User: How can a nanobody grip a largely helical surface where greasy side chains sit among polar and acidic ones? My target is a DUF3572 domain-containing protein from Rhodobacterales.

Target sequence: MLQEEAEIVALNALTWLASEGLLDAFQGATGADRSQIAAAAGQPEFLGAVLDFVLMRDDWVQGVCDAQDLPYEGLLRARAALPGGDLPHWT

Starting nanobody: QLQLVESGGGLVQAGGSLRLSCTASGSFYNAGWFRQGPGKEREFVAYINYDGEYTYYADSVKGRFTISRDNAKNTLYLQMNSLKSEDTAVYYCAAHEEDSPGDLVWGKGTRVTVSS

Here is the predicted structure of the unmutated complex.
Amino acid sequence: MLQEEAEIVALNALTWLASEGLLDAFQGATGADRSQIAAAAGQPEFLGAVLDFVLMRDDWVQGVCDAQDLPYEGLLRARAALPGGDLPHWT
Amino acid sequence: QLQLVESGGGLVQAGGSLRLSCTASGSFYNAGWFRQGPGKEREFVAYINYDGEYTYYADSVKGRFTISRDNAKNTLYLQMNSLKSEDTAVYYCAAHEEDSPGDLVWGKGTRVTVSS
């Protein structure tokens, strides 16, 4: 997956979090307010963090993947194509 | 299959403005603009969701560029203000098909040259 495609997958995921009322949970986990999220959405490193957050819960993964008609492996490939994606994540 | 055609590129002086259009062969879902400068990799510029409620921008264009869409005309726009020589690139639109949002479709690009 190209980084450009992965950026769109992550922006679709961010849009999904916002539309489902889950952006408050993302803000709590990251410490970013709504203006900081909007400012950071153009940064590939931040988009990687959006996918990391979604990957923490199976029900969020399912919702994001269903909204994009994307298989779970596609979400993992998108994470891998963004900065930091080839590094281990803490659990 | 969805087809996308960009237009509105050209030569413009630094500080000028230009409006790009992306006309789609049918309805499309979430969409964005990318650009590729000389000798550079293609980079994200702007994103808009299907109803226009959510927009996101690359830091390098924030406050200068505005993405918009007219779903009645199946058209995506990029208004570019305060252009800089660094904005010189081929600009591509990309969009998801409305019924199959998993696949991203790319236009062929339109060239923008910003002269000092």
């Amino acid at each position: 997956m190209l980084q450009e495609e992965a950026e769109i997958v992550a922006l679709n995921a961010l849009t999904w979090l916002a539309s489902e009322g889950l952006l408050d949970a993302f803000q709590g986990a990251t410490g970013a307010d709504r203006s900081q999220i909007a400012a950071a959405a153009g940064q590939p490193e931040f988009l990687g963090a959006v996918l990391d957050f979604v990957l923490m819960r199976d029900d969020w993964v399912q919702g994001v993947c269903d909204a994009q008609d994307l298989p779970y492996e596609g979400l993992l490939r998108a994470r891998a194509a963004l900065p930091g994606g080839d590094l281990p994540h803490w659990t | 299959q969805l087809q996308l055609v960009e237009s509105g590129g050209g030569l413009v002086q630094a500080g000028g403005s230009l409006r790009l259009s992306c006309t789609a062969s049918g309805s499309f879902y979430n969409a964005g603009w990318f650009r590729q400068g000389p000798g550079k990799e293609r980079e994200f510029v702007a994103y808009i969701n299907y109803d226009g409620e959510y927009t996101y921008y690359a830091d390098s264009v924030k406050g200068r560029f505005t993405i918009s869409r007219d779903n009645a005309k199946n058209t995506l726009y990029l208004q570019m203000n305060s252009l800089k020589s660094e904005d010189t690139a081929v600009y591509y639109c990309a969009a998801h098909e409305e019924d199959s949002p998993g696949d991203l479709v790319w236009g062929k690009g339109t060239r923008v040259t910003v002269s000092s």

Reply: It has to cover the nonpolar patches while finding partners for the polar groups it buries. All structures and binding outcomes here come from computed models of the complex, not measurements. Numbering runs sequentially along each chain, with no antibody scheme, and each mutant is compared with the reference, the best design so far.

User: Would Y56->W in the binder help or hurt the interaction?

Reply: It is predicted to hurt badly. Y56 rests against target L11, L14 and A41, but the mutant has no reliable modelled placement. The larger ring may be hard to accommodate in this design.

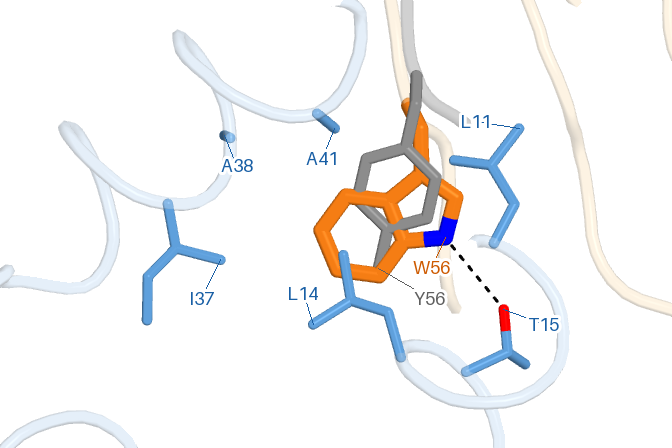
Y56->W beside target L11, L14 and A41, with the old side chain gray, the new one orange and target residues blue. Here and below, any dashes link polar atoms that lie close in one sampled model; the text counts only contacts that most of the models share.

User: Should I expect G102->S to boost binding?

Reply: No, expect essentially no change. Glycine grazes target D69, and serine only brushes Q68 and D69, so the added hydroxyl seems to have little to do.

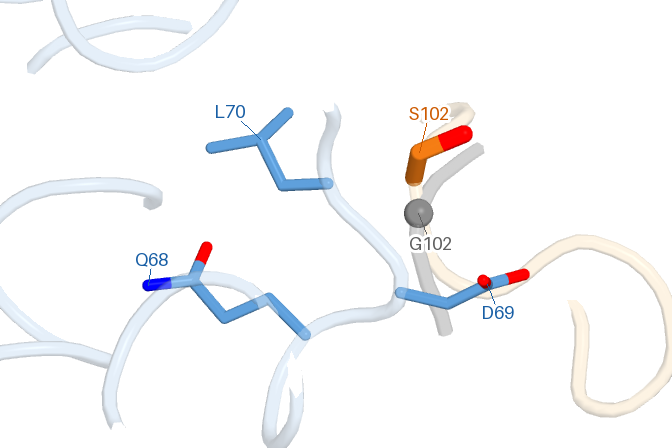
G102->S near target Q68, D69 and L70.

User: Evaluate the effect of H96->N on affinity.

Reply: Predicted affinity increases greatly, and this mutant becomes the reference. Histidine lies against target I8 and hydrogen-bonds to N12. Asparagine gives up the I8 contact but keeps the bond, suggesting that a compact amide serves this polar spot better than a ring.

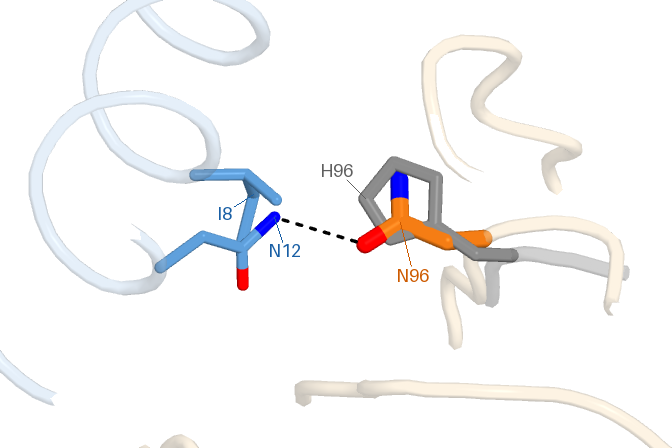
H96->N with target I8 and N12.

User: What does N49->H do to the strength of the complex?

Reply: It weakens the modelled complex. Both side chains touch target T15, so the contacts leave the decline unexplained.

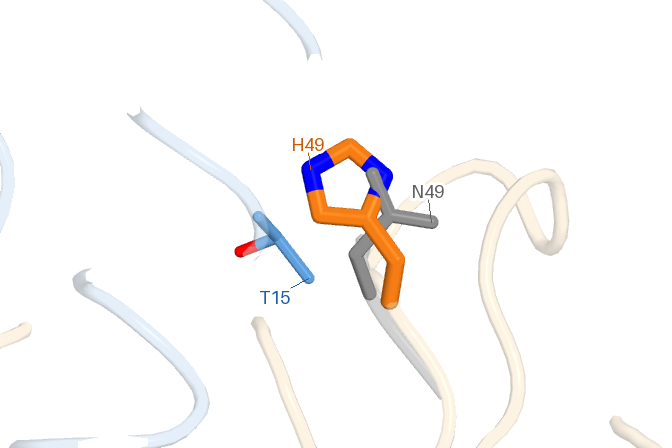
N49->H beside target T15.

User: Would P101->R help or hurt?

Reply: It should help, by the prediction, and the swap joins the reference. Proline contacts target Q68 and D69, while arginine contacts only Q68. A positive charge may suit this acidic neighborhood, though no salt bridge appears, or removing proline may relax the loop.

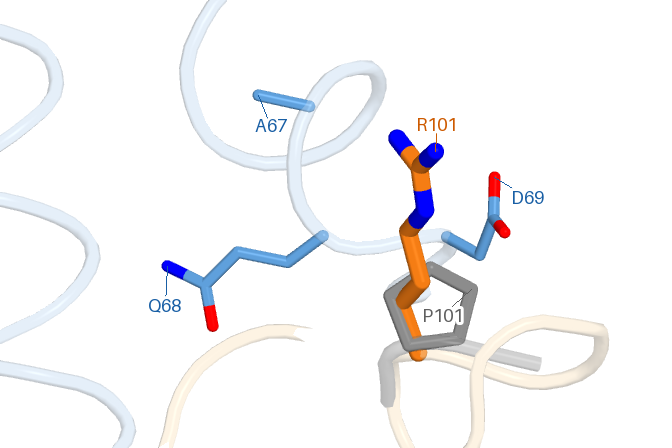
P101->R near target A67, Q68 and D69.

User: Should I expect a boost from Y56->F?

Reply: No, expect about the same binding. Phenylalanine keeps target L11, L14 and A41 and adds A38, so the hydroxyl looks dispensable. Elsewhere, binder Y47 gains packing against target T15, and binder D59 a hydrogen bond to target Q43. Binder N49 and Y54 lose touch with target T15 and S19, respectively, perhaps cancelling those gains.

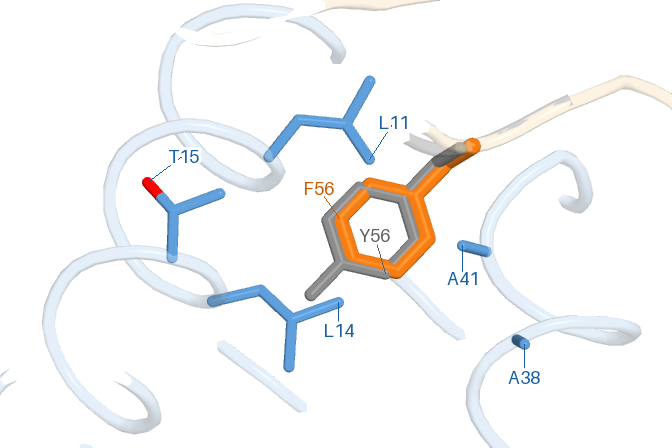
Y56->F among target L11, L14, A38 and A41.

User: How does Y54->F affect affinity?

Reply: Computed affinity decreases. Either ring covers target T15, A18 and S19, but the mutant loses the salt bridge between binder R42 and target E4. The hydroxyl may help set how the binder sits, although the local contacts do not show how.

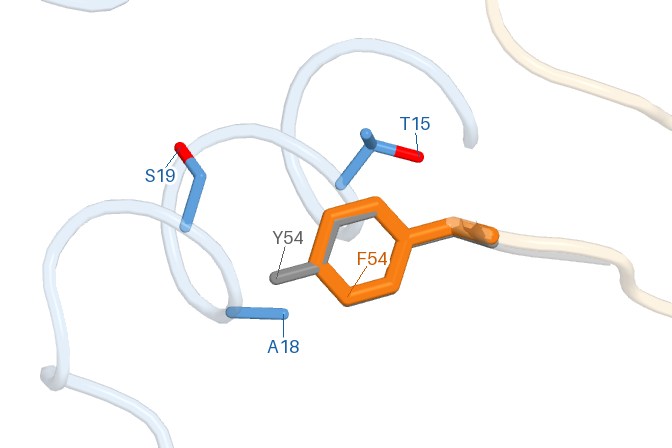
Y54->F against target T15, A18 and S19.

User: What does Y54->R do to the complex?

Reply: It is predicted to weaken it severely, leaving no trustworthy binding arrangement. A flexible, charged chain is probably a poor substitute for a ring lying across target T15, A18 and S19.

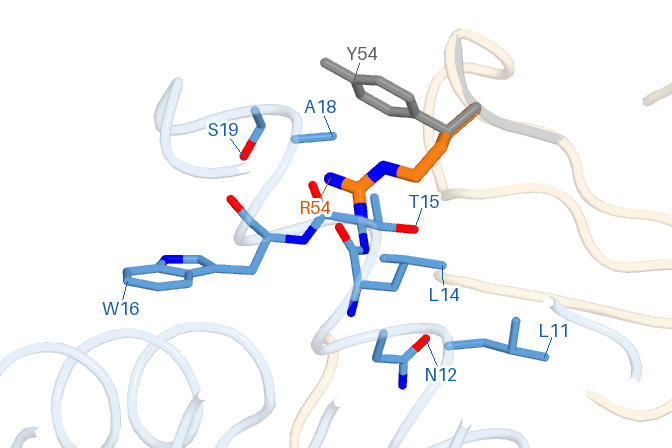
Y54->R laid onto the earlier design's pose, near target T15, A18 and S19.

User: Would Y54->S help or hurt?

Reply: It hurts predicted binding. Serine still touches target T15 but no longer reaches A18 or S19. Since neither a bare ring nor a small alcohol matches tyrosine, both its reach and its hydroxyl seem useful.

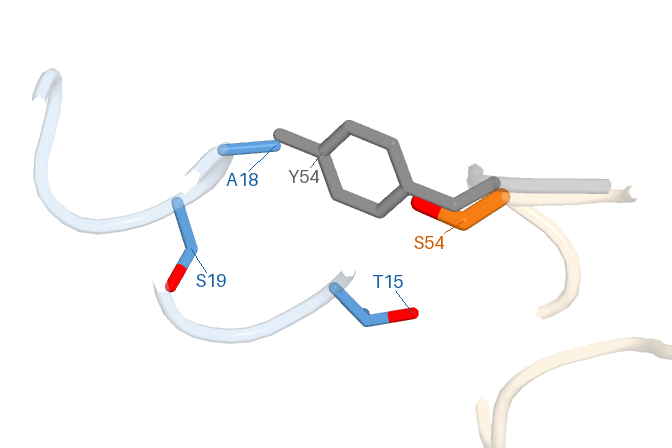
Y54->S with target T15, A18 and S19.

User: Should I expect N96->T to improve binding?

Reply: No, expect a steep decline. N96 hydrogen-bonds to target N12, whereas the threonine mutant cannot be placed with confidence. Threonine branches close to the backbone, and its hydroxyl may fall short of a partner that both asparagine and histidine reach.

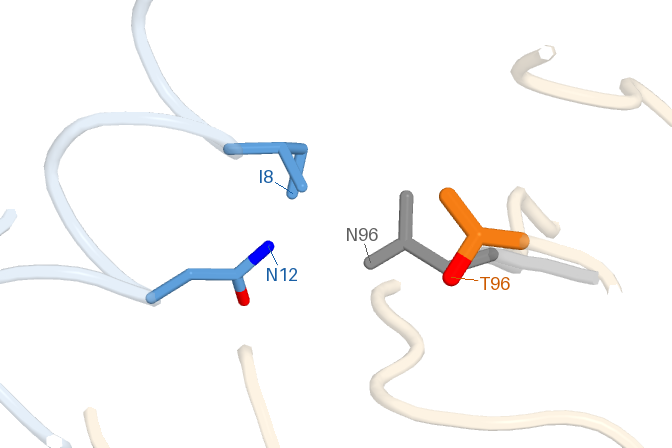
N96->T superimposed on the earlier design's pose, beside target I8 and N12.

User: Evaluate the effect of Y47->L on affinity.

Reply: Predicted affinity falls sharply, and no dependable complex emerges. Y47 presses against target L11 and N12 while hydrogen-bonding to N12 and T15. Leucine is greasy, but its side chain cannot form those bonds, which may explain the loss.

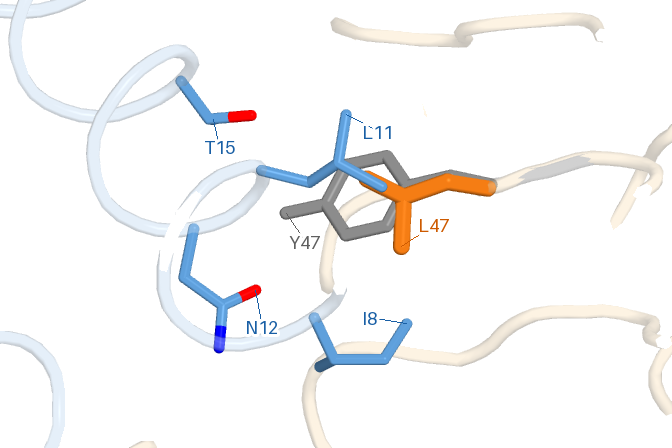
Y47->L on the earlier design's pose, with target I8, L11, N12 and T15.

User: What does Y47->E do to binding strength?

Reply: It greatly weakens predicted binding, again with the placement uncertain. Glutamate can accept hydrogen bonds, but it would put a charge beside target L11. Together, these two swaps suggest that the position needs tyrosine's combination of a broad ring and a neutral polar tip.

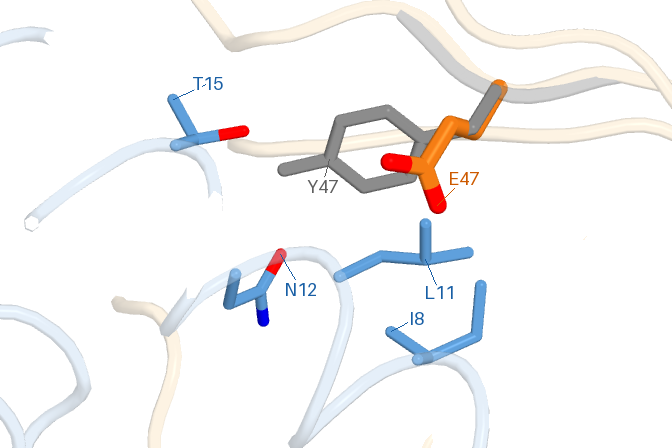
Y47->E on the earlier design's pose, with target I8, L11, N12 and T15.

User: Would N30->S help or hurt the interaction?

Reply: It hurts in the model. Serine preserves the hydrogen bond to target N12 but loses asparagine's packing there. Binder Y29 and L104 gain hydrogen bonds to target A67 and E5, respectively. However, the backbone bond between binder G102 and target Q68 disappears, and binder D103 comes close to the like-charged target E5. These costs plausibly outweigh the new bonds.

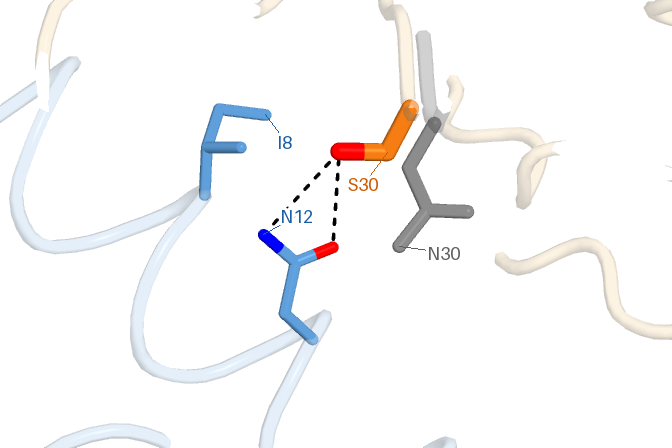
N30->S near target I8 and N12.

User: Should I expect Y56->W to boost binding in the current reference?

Reply: Yes, a boost is predicted, and this mutant becomes the reference. Tryptophan retains target L11, L14 and A41, extends to I37 and A38, and hydrogen-bonds to T15. Binder Y47 also gains packing against target T15. The indole apparently fills this nonpolar patch more fully while offering its NH to the polar rim.

The same swap fares badly in the starting design, which lacks H96->N/P101->R. That background changes the outcome, though neither swap can be credited alone.

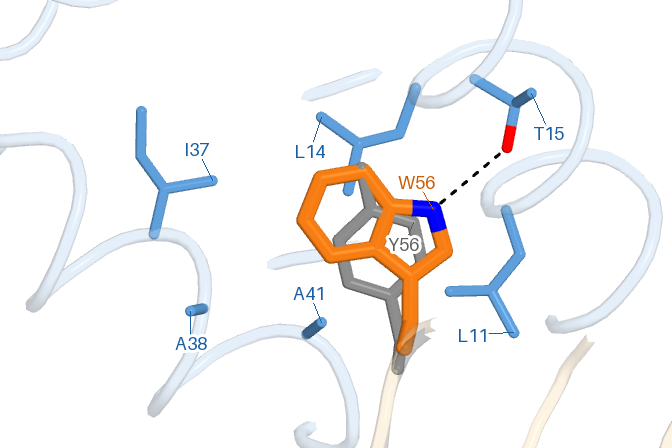
Y56->W among target L11, L14, T15, I37, A38 and A41.

User: How does R101->E affect affinity?

Reply: There is no discernible effect on predicted affinity, so R101 stays. The side chain trades target Q68 for P71. Binder G102 loses its backbone bond to target Q68, and binder R42 and Y47 lose packing against target E4 and T15, respectively. Tolerance of the opposite charge argues against attraction as the source of arginine's earlier gain and makes the removal of proline more plausible.

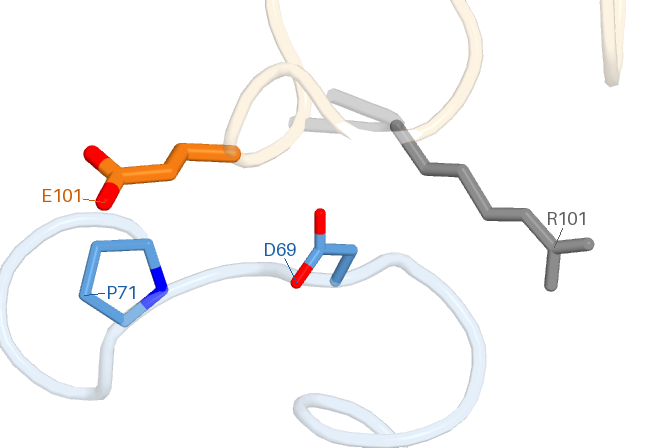
R101->E near target D69 and P71, with the old binder laid onto the new pose.

User: What does W56->R do to the strength of the complex?

Reply: It weakens it drastically in the prediction, with no convincing bound arrangement. Tryptophan covers target L11, L14, I37, A38 and A41, and burying a charge among these nonpolar residues would probably be costly.

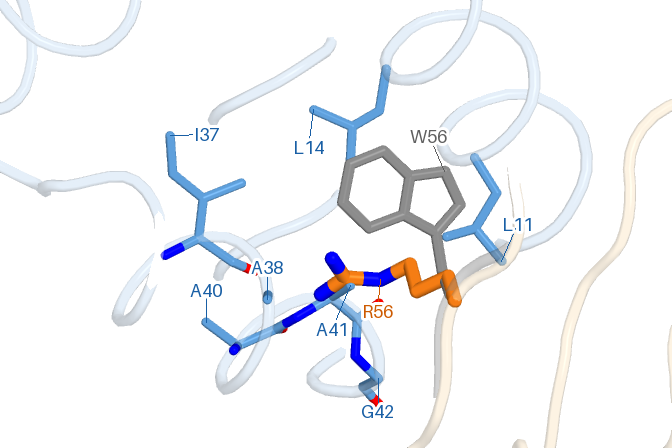
W56->R laid onto the earlier design's pose, among target L11, L14, I37, A38 and A41.

User: Which design comes out best, and what does this target want from a binder?

Reply: The best carries Y56->W/H96->N/P101->R. It is predicted to bind far better than the starting nanobody, with a confidently modelled interface.

Final sequence: QLQLVESGGGLVQAGGSLRLSCTASGSFYNAGWFRQGPGKEREFVAYINYDGEYTWYADSVKGRFTISRDNAKNTLYLQMNSLKSEDTAVYYCAANEEDSRGDLVWGKGTRVTVSS

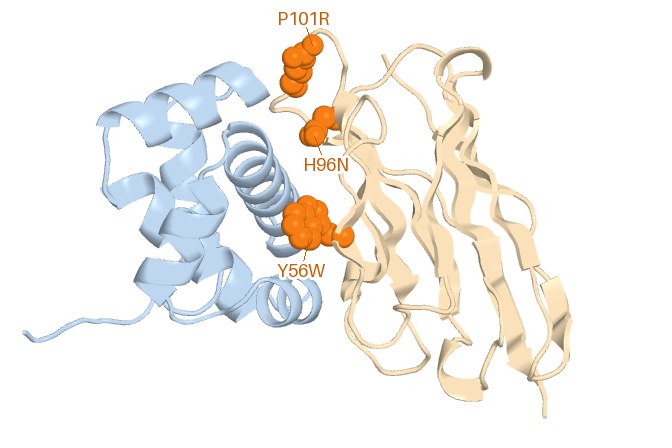
The whole final complex, with the target pale blue, the binder pale orange and the side chains that differ from the start as orange spheres.

The predictions favor aromatic side chains with polar groups along the target helix from L11 to S19. Binder Y47 combines packing with hydrogen bonds to target N12 and T15, while binder Y54 covers target T15, A18 and S19. At binder position 56, tyrosine and phenylalanine perform alike, and tryptophan does better once H96->N/P101->R is present.

Around those rings, the models prefer compact amides: binder N30 and N96 facing target N12, and binder N49 against target T15. Binder F34, R42, F44, L104 and W106 complete the interface around target E4, E5, I8, L11 and G42, though no swap tests them. Binder positions 101 and 102 look more forgiving, with either charge tolerated at 101.

The predictions argue against arginine at binder 54 or 56, leucine or glutamate at 47, and trimming the side chain at 30 or 54. They also disfavor histidine at 49 or 96 and threonine at 96.